Target, Mu-like prophage FluMu protein gp41: MIQTEFEFTLPKGYLDSEGNLHRQGVMRLSRAIDEIAPLRDPRVKSNPAYATVIILSRVITRLGALEQVTPLAIENLFAVDLNYLQTFYRQINELENQGNPDSETLSPPALPGPSY

Starting antibody Fv, with heavy (HC) and light (LC) chains each numbered sequentially: VH: EVQLVESGGGLVQPGGSLRLSCAASGFQFSFSSMNWVRQAPGKGLEWVGEIKGKDDSYTTHYAESVKGRFTISRDDSKNSLYLQMNSLKTEDTAVYYCAREVEVDNPKGETIKFFDPWGQGTTVTVSS VL: DIVMTQTPLSLSVTPGQPASISCKSSQSFLDKKDNARFNWVLQKPGQSPQRLIKEVSKRSSGVPDRFSGSGSGTDFTLKISRVEAEDVGVYYCMQLLSLPTFGQGTKLEIK

Folding the sequences together gives this model.
Amino acid sequence: MIQTEFEFTLPKGYLDSEGNLHRQGVMRLSRAIDEIAPLRDPRVKSNPAYATVIILSRVITRLGALEQVTPLAIENLFAVDLNYLQTFYRQINELENQGNPDSETLSPPALPGPSY
Amino acid sequence: EVQLVESGGGLVQPGGSLRLSCAASGFQFSFSSMNWVRQAPGKGLEWVGEIKGKDDSYTTHYAESVKGRFTISRDDSKNSLYLQMNSLKTEDTAVYYCAREVEVDNPKGETIKFFDPWGQGTTVTVSS
Amino acid sequence: DIVMTQTPLSLSVTPGQPASISCKSSQSFLDKKDNARFNWVLQKPGQSPQRLIKEVSKRSSGVPDRFSGSGSGTDFTLKISRVEAEDVGVYYCMQLLSLPTFGQGTKLEIK
Repeated sequence: MIQTEFEFTLPKGYLDSEGNLHRQGVMRLSRAIDEIAPLRDPRVKSNPAYATVIILSRVITRLGALEQVTPLAIENLFAVDLNYLQTFYRQINELENQGNPDSETLSPPALPGPSY
Repeated sequence: EVQLVESGGGLVQPGGSLRLSCAASGFQFSFSSMNWVRQAPGKGLEWVGEIKGKDDSYTTHYAESVKGRFTISRDDSKNSLYLQMNSLKTEDTAVYYCAREVEVDNPKGETIKFFDPWGQGTTVTVSS
Repeated sequence: DIVMTQTPLSLSVTPGQPASISCKSSQSFLDKKDNARFNWVLQKPGQSPQRLIKEVSKRSSGVPDRFSGSGSGTDFTLKISRVEAEDVGVYYCMQLLSLPTFGQGTKLEIK
């Protein structure tokens, strides 16, 4: 059985307007549509770096008790959490040998990021 | 938006059985602990029981007043919570609410817990 | 089970006047981690319960700042600085240290 969902814990966590800190979540493996569909968003057309925000909002299936992981929620992450998620995204999607994600040190994959 | 909608209430005779449902939407149901709370006419809130999410192996707990008669179950594929009530007594007459238990941290790293949302309730009347 | 005891059970208040509701726990909330498991819940007439305050003192979104909560150990208090007509309902304290339990409720009415 191929693992397609991976649990994570954010270094700091998403802080909502009520002071709740949402740290634990789940990311699924990315599919081609997850990298293609964001390109239709007007915000990506005006700022290509926004593609990362939409990609993460699509593949994060749970973050704490958030109703929905929206692009706005990703925008409001602490920078260390965004960097963590970009690294986590690369690690789970670039494992070619079905190895344990913790079995070796992986280089962060190149994502469209804020440094565009 | 997060919503909970109870159904299945009605009139039943003492000793009878009834099954309540709670339809959930707008959140990751499979990871959430879910609770049943009841309110007898003119009375306060009384916790009935809980069922944990998949991360806690769907463990259940019950108030002593219903233990052995009520069974909480869930179907994560249907985003549904259930309460099977057997051997009903007149004292089980109440409005039954489902509620999601939220478990998150605060900025100090302390685990906080509260119920949100609550459903609208469904009425169970046990009368001869 | 942890018993939560509210006083008063009924309260009739002239609009604009303050109100205070006490909740005593049979088990002490020993530290801030325990206090994170204490809540106030409001049930308005004809409605289902709704969250009001979490962590002893933290208001939920949309709750006016005339509501305040305080307390520690076994003693907790909900205060309304100026009662308004929309504040009518039944107020419950609630603990989530162990299996959930509620206070008996305090019915707030306008005089």

All structures and binding effects here are a prediction model's presumably reasonable guesses, and none is measured.

## Step 1: HC G26R

HC G26, in CDR-H1, only grazes target E67. With G26R in place, predicted binding rises. The arginine rests against E67, and its length and positive charge probably suit this acidic loop residue, although no salt bridge appears. The edit is carried forward into the parent sequence, the best design so far.

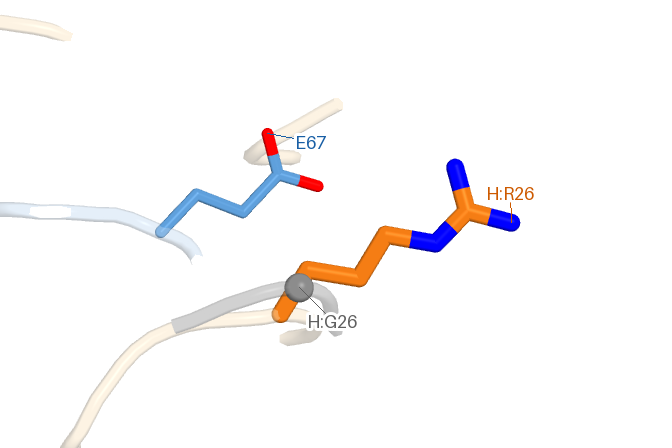
HC G26R beside target E67, with the old residue in gray, the new one in orange and the target in blue. Throughout, dashed lines are the polar contacts of just the one model drawn; only those that persist from model to model count as bonds in the text.

## Step 2: HC S32F / LC S60A

HC S32, in CDR-H1, has no consistent target contact, and LC S60, in CDR-L2, only brushes target E18. Evaluated together, the edits give a binder predicted to bind more strongly than the parent sequence.

HC F32 packs against target A65, while LC A60 stays marginal. Elsewhere, HC D55 loses its salt bridge to target R62, and HC V104 loses contact with target H22. The new nonpolar contact may outweigh these losses, but neither edit is tested alone. Both are kept.

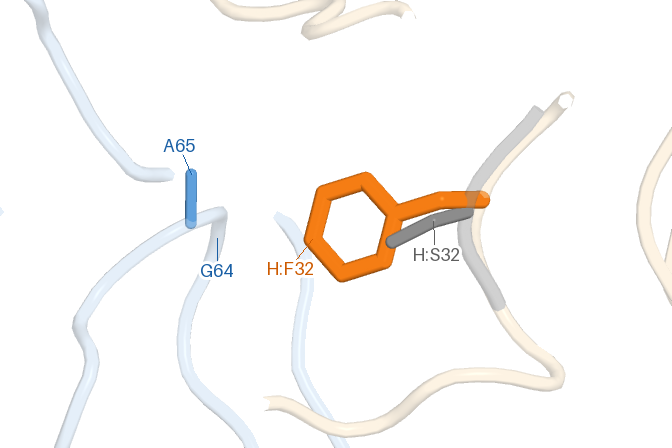
HC S32F with target G64 and A65.

## Step 3: HC F32W / LC S61Q

HC F32 lies against target A65. LC S61, in CDR-L2, sits against target E18 and hydrogen-bonds to it through both backbone and side chain. It would seem that this pair leaves predicted affinity lower.

The tryptophan reaches target G64 as well as A65. The glutamine keeps the packing and backbone bond to E18 but lacks the side-chain bond. Losing the serine hydroxyl may cost more than the larger ring adds, though either edit could be responsible. Neither is kept.

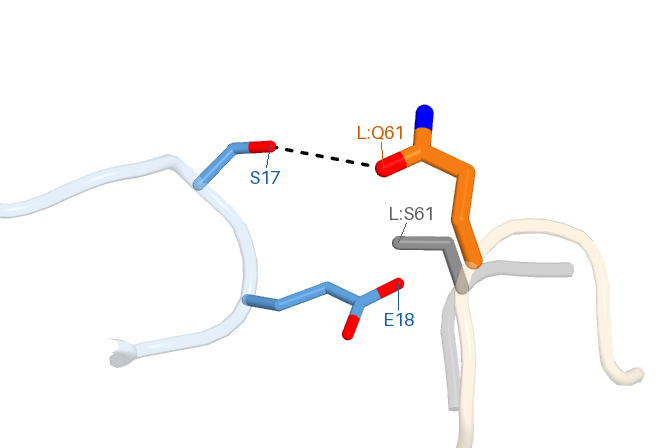
LC S61Q with target S17 and E18.

## Step 4: HC D105R / LC S61R

HC D105, in CDR-H3, shares a backbone hydrogen bond with target L21 and lies against target R23 in a salt bridge. LC S61 hydrogen-bonds to target E18. The predicted verdict for this variant is a severely impaired binder.

The model cannot place the antibody reliably, so there are no new contacts to read. An arginine facing R23 would turn attraction into repulsion, and the second edit removes a hydroxyl that bonds to E18. Both may contribute, and both are dropped.

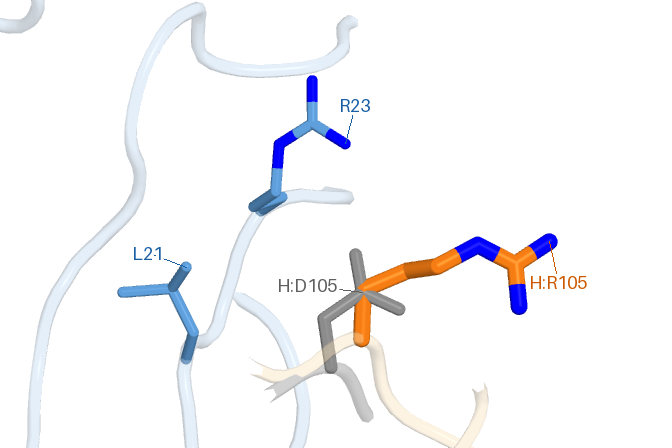
HC D105R laid onto the earlier design's pose, with target L21 and R23.

## Step 5: HC F31A/V104L

HC F31, in CDR-H1, rests on target R62, and HC V104, in CDR-H3, on target N20. This variant is predicted to bind the target far more tightly than the parent sequence.

HC A31 still meets R62, while HC L104 spans target N20, H22, G64 and A65. HC Q28 also gains a hydrogen bond to R62, and HC I112 settles against N20. Leucine plausibly fills the space between the target's strand and loop, and the smaller alanine may let CDR-H1 sit better. Their shares cannot be separated, and both join the parent sequence.

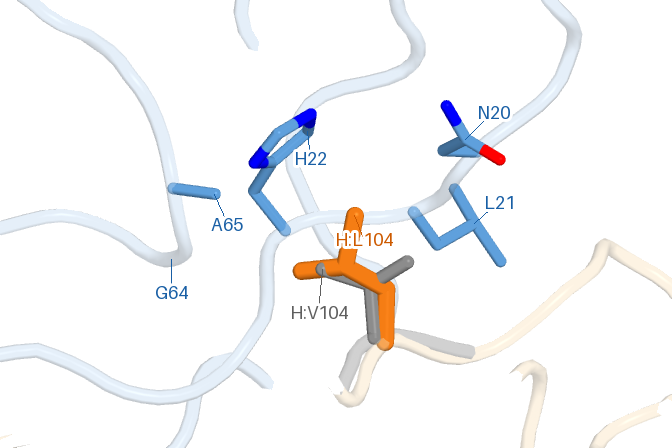
HC V104L with target N20, L21, H22, G64 and A65.

## Step 6: HC A31S/R100M

HC A31 touches target R62, and HC R100, in CDR-H3, just reaches target A65. With A31S/R100M in place, modelled binding falls sharply.

No dependable binding arrangement emerges, and the modest original contacts do not explain so large a loss. HC R100 might support the shape of its loop, but the more polar serine could also matter. The pair is discarded.

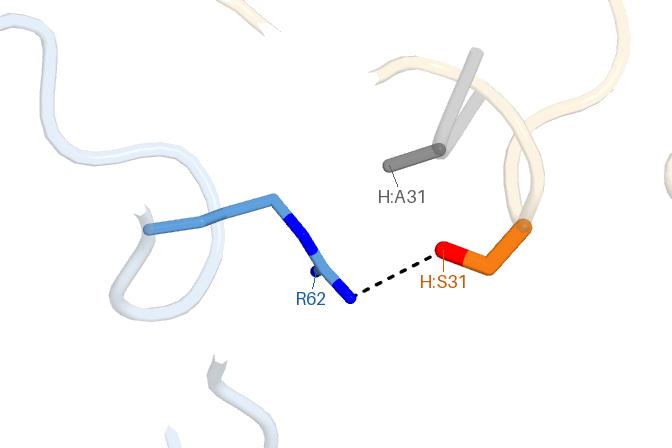
HC A31S with target R62.

## Step 7: HC D105I

HC D105 holds target L21 by its backbone and target R23 by its side chain. Evaluated with isoleucine here, the binder is expected to bind more weakly than the parent sequence.

The backbone bond to L21 survives, but the salt bridge and packing with R23 disappear. This single edit suggests that the acidic side chain adds something beyond the backbone pairing. Aspartate stays.

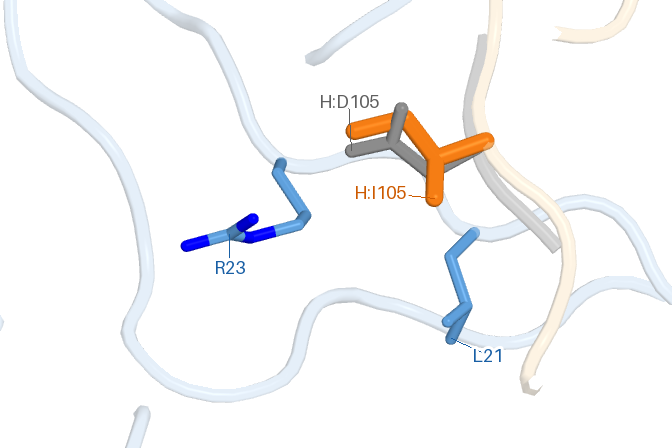
HC D105I with target L21 and R23.

## Step 8: HC L104W

HC L104 sits among target N20, H22, G64 and A65. It would seem that L104W leaves computed affinity much lower.

The prediction no longer settles on a trustworthy complex. The likely reason is size: a rigid indole may not fit the space that accommodates leucine. The edit is not kept.

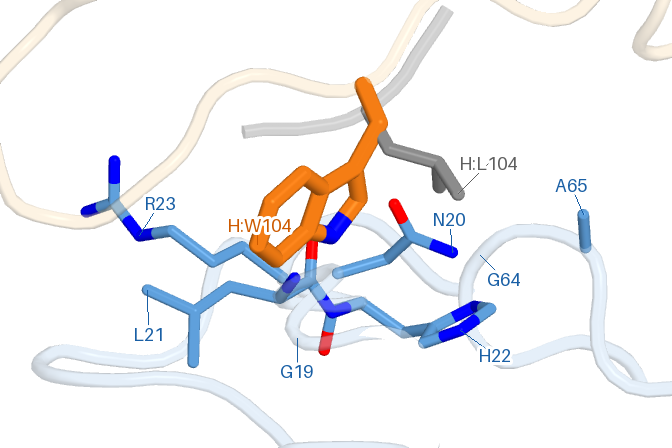
HC L104W laid onto the earlier design's pose, with target G19 through R23, G64 and A65.

## Step 9: HC L104G/N106D

HC L104 bridges the target's N20 strand and G64 loop, while HC N106, also in CDR-H3, skims target G19 and L21. The modelled verdict is a greatly impaired binder.

The antibody's placement becomes uncertain. Glycine presumably empties the space leucine filled and loosens the loop, though the added charge at HC 106 may also hurt. The parent sequence stands.

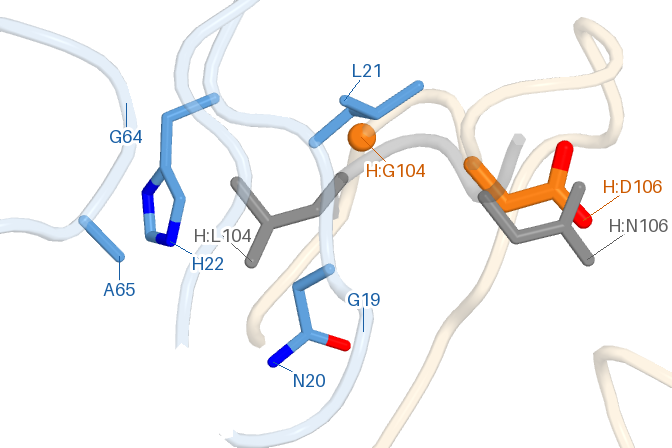
HC L104G/N106D laid onto the earlier design's pose, with target G19 through H22, G64 and A65.

## Step 10: HC I112Y

HC I112, in CDR-H3, leans on target N20. The I112Y variant is predicted to bind much less tightly than the parent sequence.

Tyrosine keeps the N20 contact and adds a hydrogen bond to the backbone of target L21. HC R26 also regains packing with target E67, which has lapsed in the parent sequence. However, target E18 loses its packing with LC K54 and its side-chain bond from LC S61. The larger ring may disturb the LC's hold on E18, at a cost the added contacts do not repay. Isoleucine stays.

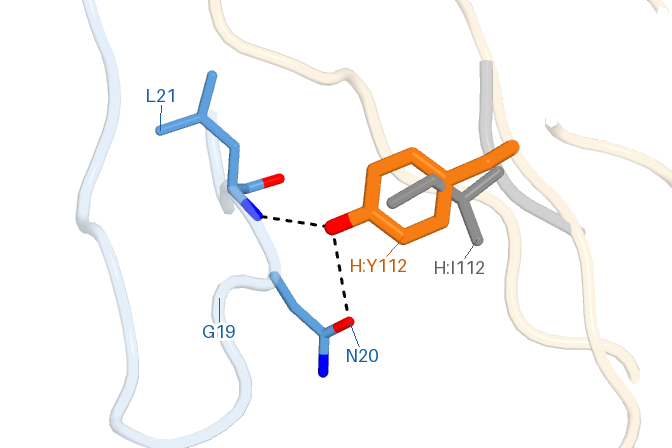
HC I112Y with target G19, N20 and L21.

## Step 11: HC I112S

The same HC I112, lying against target N20, now becomes serine. With I112S in place, predicted binding falls steeply.

Serine makes no lasting target contact, and LC K54 again loses its packing with target E18. Taken with step 10, this suggests that a medium-sized nonpolar side chain both covers N20 and supports the LC contacts. The edit is dropped.

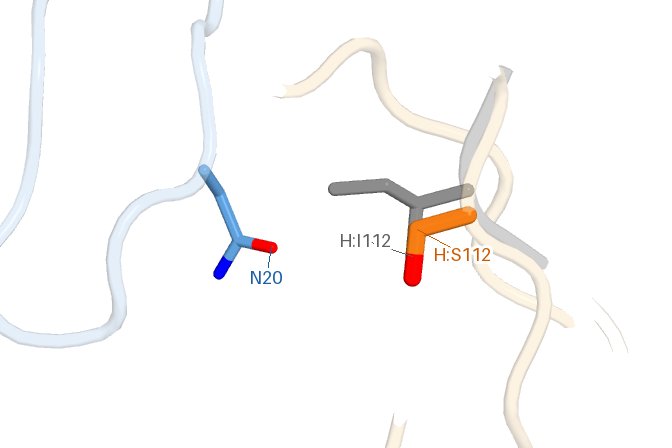
HC I112S with target N20.

## Step 12: HC R100W / LC S61R

HC R100 has only a glancing contact with target A65, and LC S61 hydrogen-bonds to target E18. Evaluated as a pair, these edits give far weaker predicted binding than the parent sequence.

The tryptophan finds no stable partner on the target. LC R61 keeps the backbone bond and packing with E18, but forms neither serine's side-chain bond nor a salt bridge. The HC Q28 bond to target R62 and the LC K54 packing with E18 also vanish. Losses on both chains suggest a shifted fit, which cannot be assigned to either edit. Neither is kept.

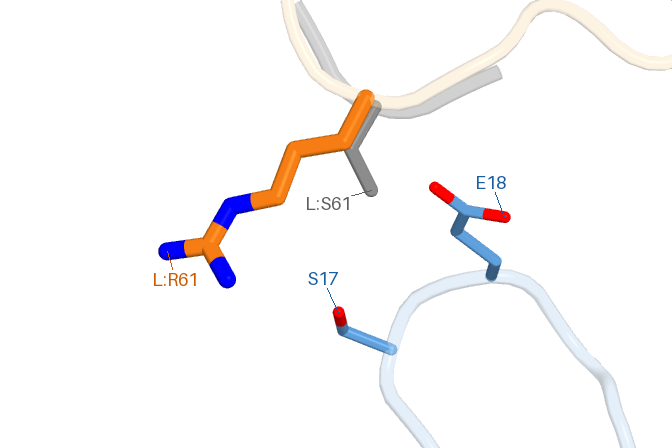
LC S61R with target S17 and E18.

## Step 13: HC P107S

HC P107, in CDR-H3, lightly touches target L15, G19 and L21. It would seem that P107S leaves expected affinity lower.

Serine still brushes G19 and L21 but not L15, and HC D105 loses its packing against target R23. Proline probably helps by stiffening the loop and positioning D105, so a residue with little direct contact can still matter. Proline is retained.

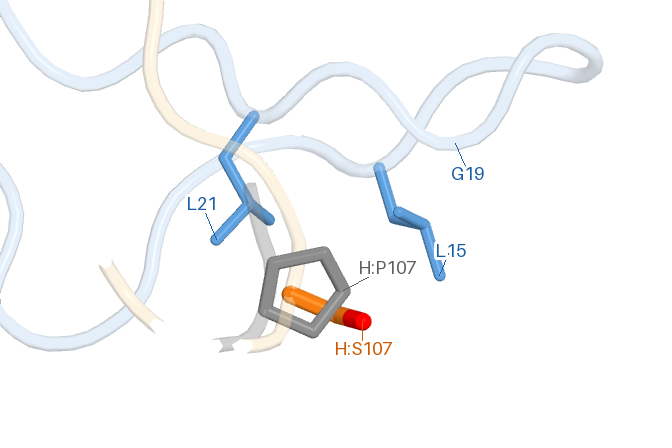
HC P107S with target L15, G19 and L21.

## Step 14: HC F32N/N106I

HC F32 covers target A65, and HC N106 lies at the fringe of target G19 and L21. The computed verdict is a heavily impaired binder.

No reliable bound structure results. A polar asparagine would plausibly give up the ring's packing, while isoleucine could alter the CDR-H3 turn. HC 106 is not changed alone here or in step 9, so its role is unresolved. Both edits are discarded.

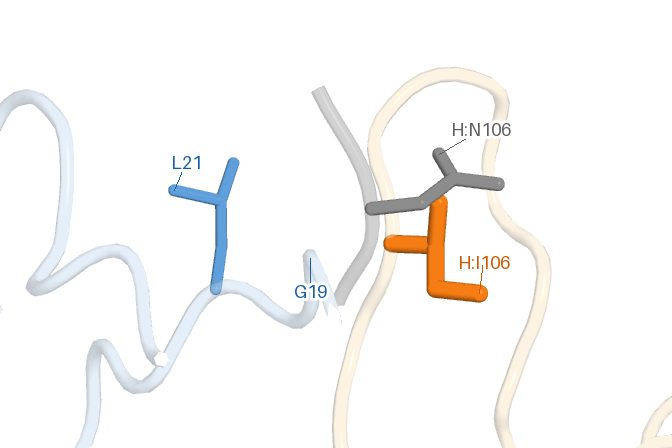
HC N106I with target G19 and L21.

## Step 15: HC F32W / LC S61V

HC F32 rests on target A65, and LC S61 offers its backbone and hydroxyl to target E18. This variant is modelled as binding far less tightly than the parent sequence.

As in step 3, tryptophan reaches target G64 and A65, and LC 61 retains only its packing and backbone bond to E18. Since both variants share HC F32W, the larger loss here suggests that valine suits LC 61 less than glutamine, perhaps because it puts a branched, nonpolar group beside a carboxylate. The pair is not kept.

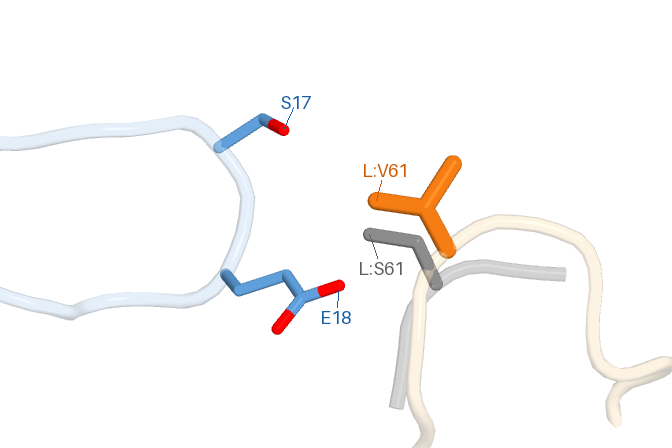
LC S61V with target S17 and E18.

## Final design

The best design is the step 5 variant, carrying HC G26R/F31A/S32F/V104L and LC S60A. It is predicted to bind far better than the start, with a confidently modelled interface.

Final sequence: VH: EVQLVESGGGLVQPGGSLRLSCAASRFQFSAFSMNWVRQAPGKGLEWVGEIKGKDDSYTTHYAESVKGRFTISRDDSKNSLYLQMNSLKTEDTAVYYCAREVELDNPKGETIKFFDPWGQGTTVTVSS VL: DIVMTQTPLSLSVTPGQPASISCKSSQSFLDKKDNARFNWVLQKPGQSPQRLIKEVSKRASGVPDRFSGSGSGTDFTLKISRVEAEDVGVYYCMQLLSLPTFGQGTKLEIK

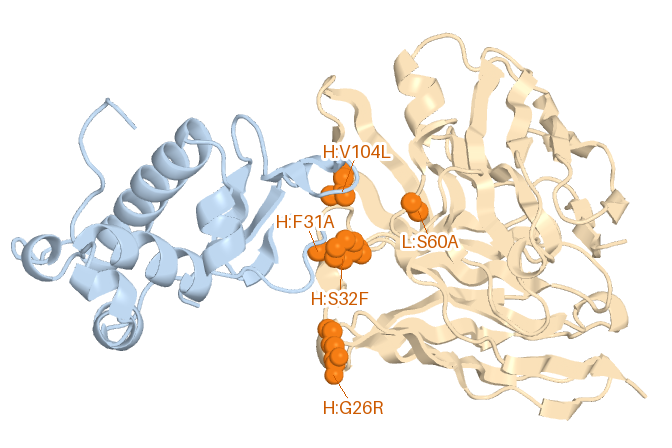
The whole final complex, with the target in pale blue, the binder in pale orange and side chains that differ from the start as orange spheres.

## What the predictions favor

The predictions favor a CDR-H3 fitted closely to target N20 through R23. Leucine at HC 104 reaches across to target G64 and A65, and aspartate at HC 105 pairs with the target L21 backbone and R23 charge. Isoleucine at HC 112 covers N20, and proline at HC 107 probably holds the loop's shape.

Target E18 is held by a salt bridge from LC R51 and hydrogen bonds from LC K54 and S61. Serine appears preferred at LC 61, although every replacement comes with a second edit. In CDR-H1, the favored combination is glutamine at HC 28 and a small alanine at HC 31 against target R62, with phenylalanine at HC 32 on target A65. HC E1 and V2 meet target E67, and arginine is favored over glycine at HC 26 even though its contact there comes and goes.

The predictions argue against removing the acid at HC 105, putting a bulky ring at HC 104 or 112, or exchanging HC I112 or P107 for serine. Paired edits also counsel caution about stripping the HC 104 side chain or replacing HC R100 or N106. Added contacts appear to be a poor trade when they loosen the hold on target E18.